Designing a nanobody against a HicB family antitoxin

The only tryptophan in the target sat on a helix, among isoleucines and acidic side chains, with a short strand and loop completing the site. The target was a HicB family antitoxin from the Terrabacteria group, possibly a single domain of it, and the binder was a nanobody of 124 residues. All structures and binding effects here were model predictions, and experiments might show otherwise.

Target sequence: MPKTLEQYLALPYRLEITPSEHGGFVVRYPELLGCVTQVERMEDAIPMAREILTGWLEIALEDGMDIPVPRSIDSYSGKFIIRMPKSLHRDLAERAEVEGMSLNHYAVSVLAATTPRHTGA

Starting nanobody: QVKLEESGGGSVQTGGSLRLTCAASGRTFRRYAVGWFRQAPGKEREFVSGIIPFRGRTGYADSVKGRFTISRDNAKNTVDLQMNSLKPEDTAIYYCAATLFFFISTESDGYDYWGQGTQVTVSS

Modelled complex:
């Protein structure tokens, strides 16, 4: 039995929002080919993201498409390497020391604070 | 692949109307952004109007706003451009273009599939 709309909406599809050179923001779900739109204001991005995901999935289900499933969290090692300017490296290390944290711990806390975990569609 | 075919072009006098139709075959049109572009002799191809499947959103070049109306018919797998109050400067070859996106690109390189064009001539 194929998944229902509700089952697909529960999957953790990645949402990307990037500034456009001509003003506004491009809102897209990169795992879903063609699931992309544009908004003028950032505050419109999340409501519009929810709408295009729903619309894309509805059309795909009606057309009988094979719908991609997001990558499983188990396929991620939890490790990667960042190349950065030496000045940024210094700034992070200095801030971590002030906070009483390792550089890794401090970097993770900053990334977690700015990465939406609970607001996905 | 999507194959596109324009129809409805012709000659009219200033103030007249024409309705262009873009028909698709091979795949359903309903997931595609569709744009109309035009090219007058010696000029670059320019955006006229576009429509996406998301909430029926449409866009128009400033030069045609209020005079042209784009619409989509998913049952017939077509997109129409109703052109009213035509002017001599609307004379051009009109092209239908399609791509798999939910926004309207005003640049021709934003579209993957193109029709062969239909001539519109507006006489004084």
């Amino acid at each position: 039995m194929p998944k229902t709309l509700e089952q697909y909406l529960a999957l953790p599809y990645r949402l990307e929002i990037t500034p456009s050179e001509h003003g506004g923001f491009v809102v897209r779900y990169p795992e879903l080919l063609g699931c992309v739109t544009q908004v003028e204001r950032m505050e419109d991005a999340i409501p519009m993201a929810r709408e295009i995901l729903t619309g894309w999935l509805e059309i795909a289900l009606e057309d009988g498409m094979d719908i991609p499933v997001p990558r499983s969290i188990d396929s991620y090692s939890g490790k990667f390497i960042i190349r950065m300017p030496k000045s940024l490296h210094r700034d992070l290390a200095e801030r971590a020391e002030v906070e009483g944290m390792s550089l890794n711990h401090y970097a993770v806390s900053v990334l977690a604070a700015t990465t939406p975990r609970h607001t996905g569609a | 692949q999507v194959k596109l075919e324009e129809s409805g072009g012709g000659s009219v006098q200033t103030g007249g109307s024409l309705r262009l139709t873009c028909a698709a075959s091979g795949r359903t049109f309903r997931r595609y952004a569709v744009g109309w572009f035009r090219q007058a002799p010696g000029k670059e191809r320019e955006f006229v109007s576009g429509i996406i499947p998301f909430r029926g959103r449409t866009g128009y070049a400033d030069s045609v706003k209020g005079r042209f109306t784009i619409s989509r018919d998913n049952a017939k797998n077509t997109v129409d451009l109703q052109m009213n109050s035509l002017k001599p400067e609307d004379t051009a070859i009109y092209y239908c273009a399609a791509t798999l996106f939910f926004f309207i690109s005003t640049e021709s390189d934003g579209y993957d599939y193109w029709g062969q064009g239909t001539q519109v001539t507006v006489s004084s």

Residues were numbered sequentially along each chain, with no antibody numbering scheme. Each mutant was built from the best design so far, called the working design, and compared with it.

The first mutant was Ala33Thr, in the binder's CDR1. The starting nanobody could not be placed reliably on the target, so the alanine had no assignable contacts. After Ala33Thr, the predicted affinity was far higher, and this became the working design. The threonine made no lasting contact with the target, leaving the gain unexplained by the interface. Its branched side chain may have helped to position the binding loops.

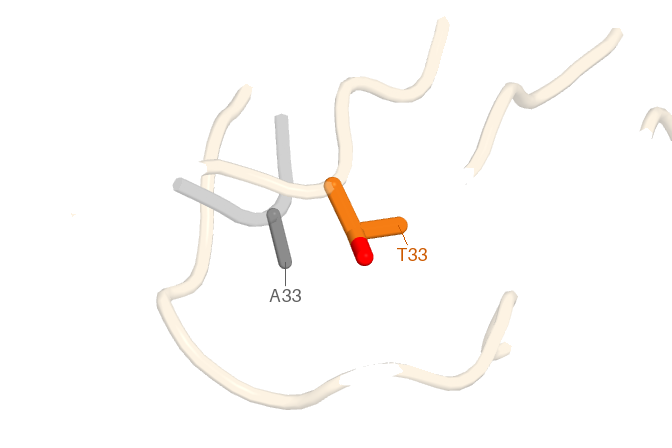
Ala33Thr, with no target residue near enough to draw; close-ups show the old side chain in gray, the new one in orange and target residues in blue. Each close-up shows one of several predicted models, with close polar atoms joined by dashes; the text goes by what most predictions agree on, which may be fewer bonds.

Phe54Tyr added a hydroxyl to a CDR2 ring that lay against Glu51, Ile52 and Gly55 of the target helix. It rendered the binder less sticky in the model and was dropped. The tyrosine kept Glu51 and Gly55 but exchanged Ile52 for Thr54, while binder Arg30 reached target Glu62 and binder Phe102 reached target Gly55. Losing a hydrophobic partner may have mattered in this setting, although the added contacts left the reason uncertain.

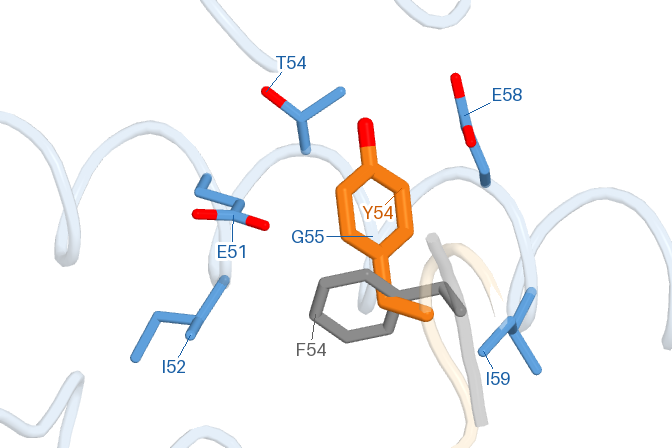
Phe54Tyr beside target Glu51, Ile52, Thr54 and Gly55.

Phe102Thr altered CDR3. The phenylalanine had rested on target Ile52 and Trp56, with a backbone-to-backbone hydrogen bond to target Val36 and another backbone hydrogen bond to Thr37. Predicted affinity worsened sharply, and Phe102 stayed. The mutant no longer had a dependable position on the target. Threonine could in principle make the same backbone bonds, so the likely loss was the large nonpolar ring that held the loop where those bonds could form.

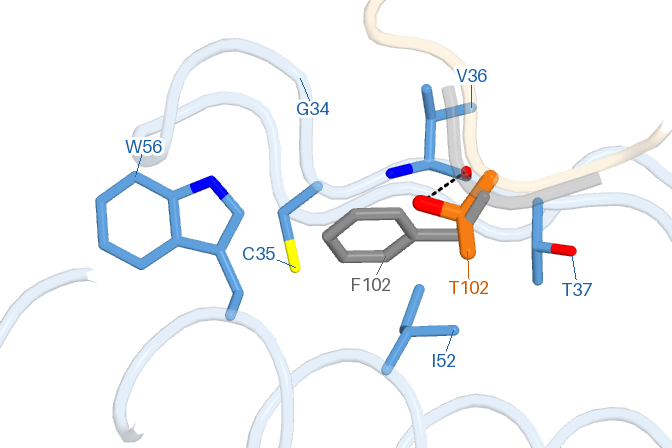
Phe102Thr with target Val36, Thr37, Ile52 and Trp56.

Arg57Leu replaced a CDR2 arginine that formed a salt bridge with target Glu51. After this replacement, the computed affinity was lower, and the arginine was retained. Leucine found no stable partner, and a new contact between binder Arg30 and target Glu62 did not compensate. A shorter, uncharged side chain presumably had little to offer the glutamate.

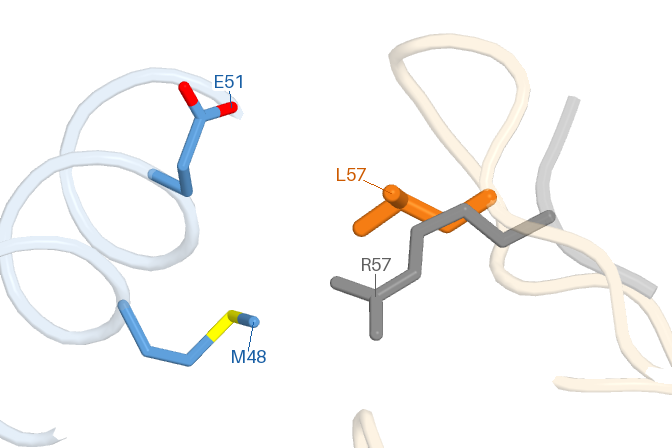
Arg57Leu near target Met48 and Glu51.

Ile52Thr/Phe54Tyr/Arg55Lys changed three CDR2 residues together. Binder Ile52 had no persistent target contact, Phe54 lay on target Glu51, Ile52 and Gly55, and Arg55 only grazed target Glu51 and Thr54. The combination was predicted to make the binder much stickier, and all three replacements entered the working design.

Binder Thr52 remained clear of the target, Tyr54 lay on target Glu51, Thr54 and Gly55, and Lys55 settled against Glu51. Binder Phe102 gained target Gly55, while binder Pro53 lost its packing on target Ile59. Since Phe54Tyr alone had been unfavorable, the gain probably came from one or both of its companions, or from their interplay with it. No single replacement could be credited.

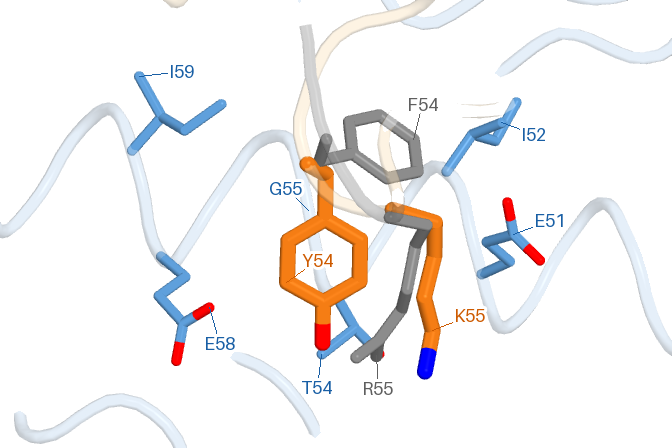
Phe54Tyr and Arg55Lys along target Glu51, Thr54, Gly55 and Glu58.

Phe101Ala removed a CDR3 ring that rested on target Val36. Modelled affinity improved, and the alanine was carried forward. It only brushed target Gly34 and Val36, but its neighbors gained contacts: Leu100 with target Gly34, Phe102 with Cys35, and Phe103 with Thr37. The bulky ring had probably held the loop away from the target strand. A side chain can touch the target and still cost more than it contributes.

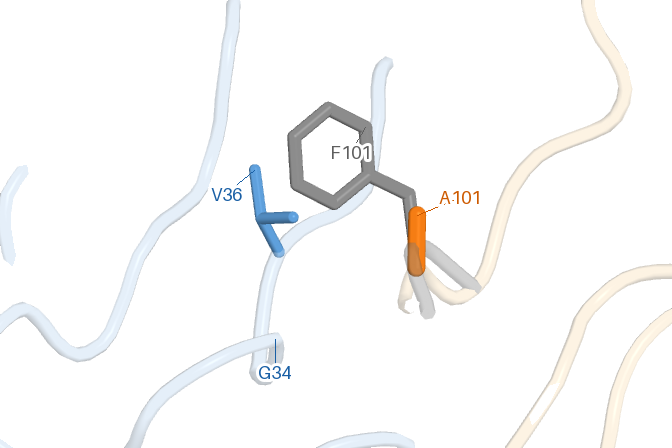
Phe101Ala next to target Gly34 and Val36.

Arg31Thr/Tyr54Ser/Phe102Tyr involved all three CDRs. Arg31 had lain on target Ile59 and Met65. Tyr54 by now covered target Glu51, Thr54, Gly55 and Glu58, with a hydrogen bond to Glu58, and Phe102 fitted among target Cys35, Ile52, Gly55 and Trp56. After these replacements, the expected affinity was far lower, and none was kept.

Thr31 scarcely reached the arginine's partners, and Ser54 touched only target Ile59. Tyr102 preserved the bonds to the strand and added hydrogen bonds to the backbone of target Gly55 and Trp56, but it lost its packing on Cys35 and Gly55. Binder Phe103 also lost target Thr37. Reduced packing and a polar hydroxyl in a nonpolar pocket were both plausible causes, which this mutant could not separate.

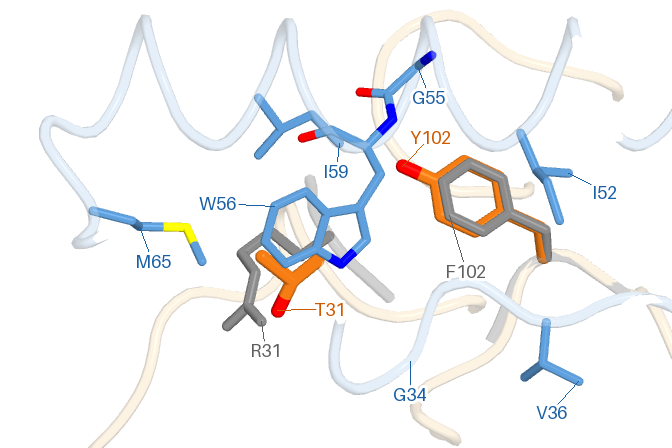
Phe102Tyr and Arg31Thr with target Ile52, Gly55, Trp56, Ile59 and Met65.

Ala101His replaced the alanine that lightly touched target Gly34 and Val36. In the prediction it left the binder less sticky, so Ala101 remained. Histidine leaned on Val36 as phenylalanine had, and the contacts of binder Leu100 with target Gly34 and binder Phe102 with target Cys35 disappeared. Two different rings had now fared worse than alanine, suggesting that this position needed to be small.

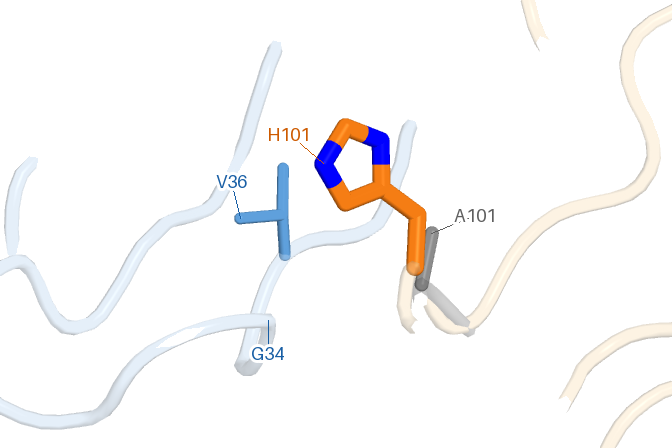
Ala101His facing target Gly34 and Val36.

Leu100Pro changed the CDR3 leucine that sat against target Leu33 and Gly34. Predicted affinity was roughly maintained, and the working design kept leucine. Proline only skimmed target Gly34 and Val36, and binder Tyr54 lost target Thr54. The leucine's packing apparently contributed little.

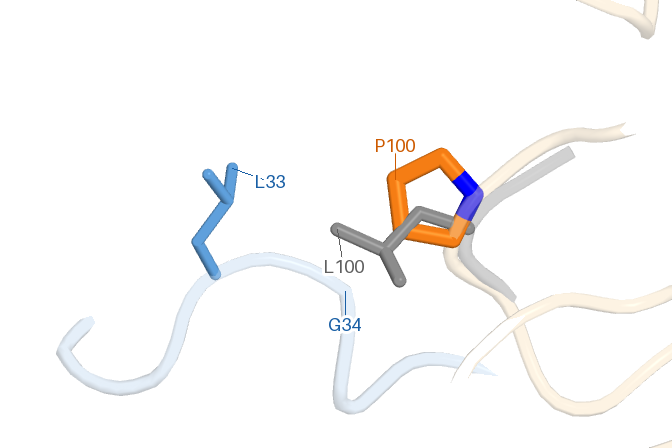
Leu100Pro by target Leu33 and Gly34.

Arg31Tyr/Leu100Gln/Phe102Tyr replaced the arginine on target Ile59 and Met65, the leucine on target Leu33 and Gly34, and the phenylalanine in the pocket beside target Trp56. Afterward the computed affinity was much lower, and the mutant was discarded.

Tyr31 kept both of the arginine's partners and added a hydrogen bond to target Asp63, while Gln100 kept only Gly34. Tyr102 bonded to the backbone of Trp56 but again lost Cys35 and Gly55, and binder Tyr54 lost target Thr54. Both mutants carrying Tyr102 had fallen steeply despite its extra hydrogen bonding, which cast suspicion on the hydroxyl. Both had also removed Arg31, however, so losing positive charge near an acidic surface was an equally available explanation.

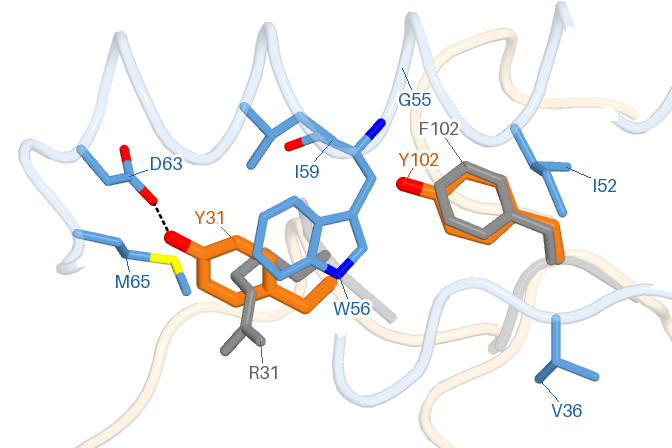
Phe102Tyr and Arg31Tyr with target Ile52, Trp56, Ile59, Asp63 and Met65.

Phe29Leu altered a CDR1 residue that had no regular contact with the target. It made the modelled binder neither more nor less sticky to any clear degree, and was not adopted. Leucine also stayed off the target, and either hydrophobic side chain probably supported the loop adequately.

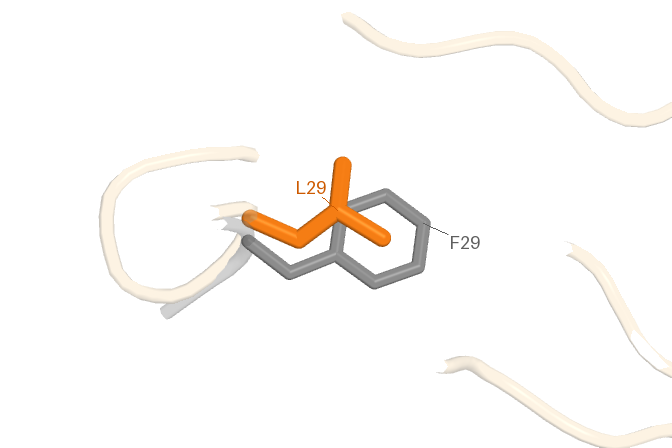
Phe29Leu, with no target residue close enough to be shown.

Tyr54Ser, now on its own, removed the binder ring that covered target Glu51, Thr54, Gly55 and Glu58 and hydrogen-bonded to Glu58. Expected affinity held about level, and tyrosine stayed. Serine touched target Ile59, binder Lys55 lost target Glu51, and binder Arg31 gained a hydrogen bond to the backbone of target Leu33. The ring was evidently dispensable, perhaps because the interface readjusted. This pointed to positions 31 and 102 as the likelier source of the loss in Arg31Thr/Tyr54Ser/Phe102Tyr.

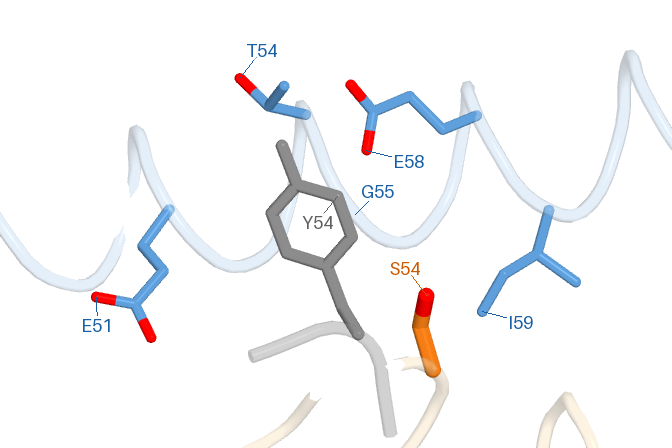
Tyr54Ser with target Glu51, Thr54, Gly55, Glu58 and Ile59.

Leu100Gln, also made singly, put a polar side chain in place of the binder leucine on target Leu33 and Gly34. After the replacement, the predicted affinity was about the same, and leucine was retained. Glutamine made only glancing contact with target Leu33, Gly34 and Val36, and binder Tyr54 lost target Thr54. As with proline, position 100 seemed tolerant, so the loss in Arg31Tyr/Leu100Gln/Phe102Tyr also probably arose at 31, 102 or both.

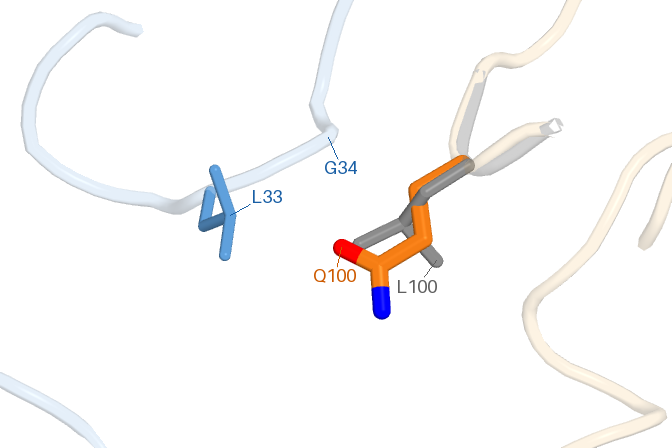
Leu100Gln beside target Leu33 and Gly34.

Phe103Tyr added a hydroxyl to the CDR3 ring lying along target Val36, Thr37 and Gln38. The binder came out about as sticky as before in the model, and Phe103 stayed. Tyrosine kept all three partners. The shared ring probably did the packing, with room for the hydroxyl on this partly polar strand.

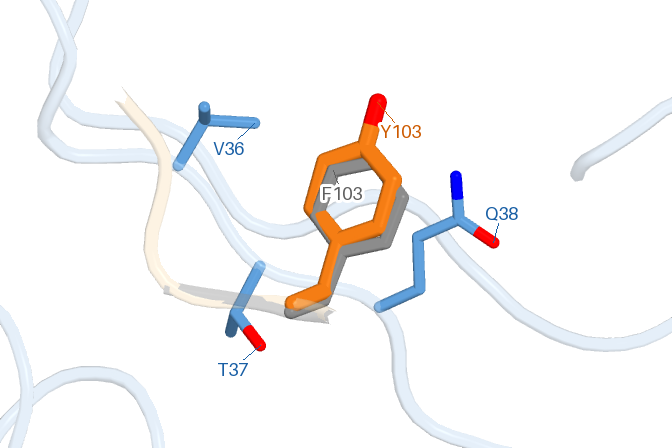
Phe103Tyr along target Val36, Thr37 and Gln38.

Pro53Ile replaced a CDR2 proline that made only slight contact with target Ile59. Computed affinity worsened greatly, and the proline was kept. Isoleucine touched Ile59 just as lightly, but binder Tyr54 lost target Thr54 and binder Leu100 lost target Gly34. Those small changes hardly accounted for so large a drop. Proline restricts the backbone, so it may have been holding CDR2 in a suitable shape.

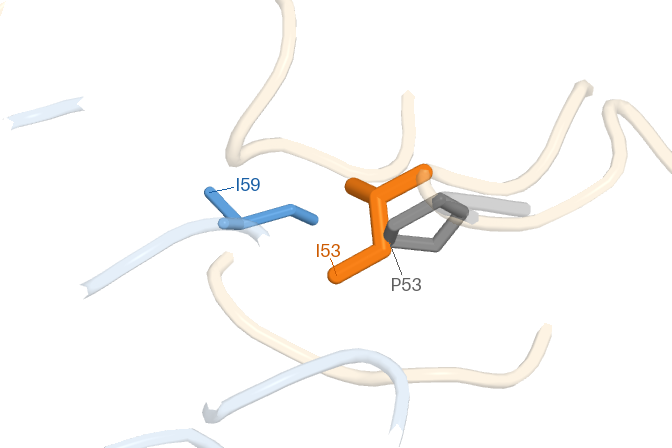
Pro53Ile near target Ile59.

Arg30Trp replaced a CDR1 arginine that lay against target Ile59 and Glu62 and formed salt bridges with Glu62 and Asp63. After Arg30Trp, the predicted affinity was lower, and the arginine remained. Tryptophan preserved the packing but made neither salt bridge, suggesting that charge was what this acidic end of the helix rewarded.

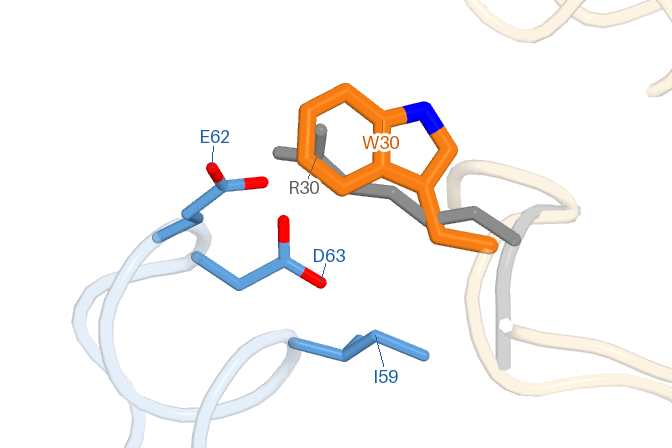
Arg30Trp with target Ile59, Glu62 and Asp63.

The best design overall was therefore Ala33Thr/Ile52Thr/Phe54Tyr/Arg55Lys/Phe101Ala. It had a confidently modelled interface and was predicted to bind far better than the starting nanobody.

Final nanobody: QVKLEESGGGSVQTGGSLRLTCAASGRTFRRYTVGWFRQAPGKEREFVSGITPYKGRTGYADSVKGRFTISRDNAKNTVDLQMNSLKPEDTAIYYCAATLAFFISTESDGYDYWGQGTQVTVSS

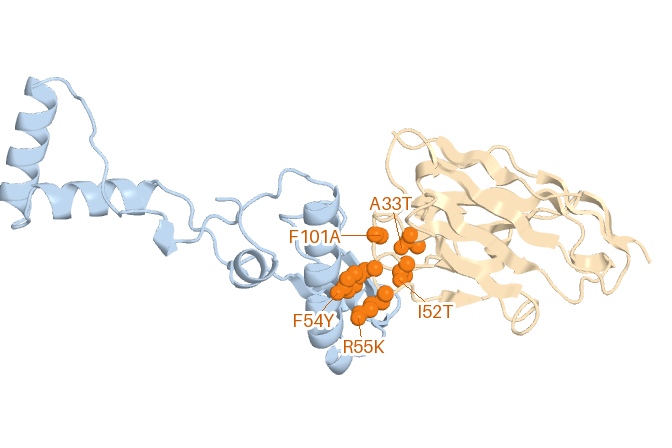
The final complex, with the target in pale blue, the binder in pale orange and side chains that differ from the start as orange spheres.

Against this target, the predictions favored a CDR3 lying close to the strand, with Phe102 bonded through backbone to target Val36 and Thr37 and its ring against Cys35, Ile52, Gly55 and Trp56. Binder position 101 did best small, 103 accepted either phenylalanine or tyrosine, and 100 tolerated quite different side chains.

Along the target helix they favored positive charge, with binder Arg57 paired to Glu51 and binder Arg30 to Glu62 and Asp63. Binder Lys55 against target Glu51, Arg31 on Ile59 and Met65, and Thr28 hydrogen-bonded to Asp63 completed that face, though their separate contributions were not established. Binder position 54 did not need its ring, while Thr33 and Pro53 were preferred despite little or no contact. The predictions argued against a ring at 101, a small polar residue at 102, hydrophobic substitutes for the salt-bridging arginines, and giving up Pro53. Tyrosine at 102 combined with the loss of Arg31 was also to be avoided, although neither change was tested alone.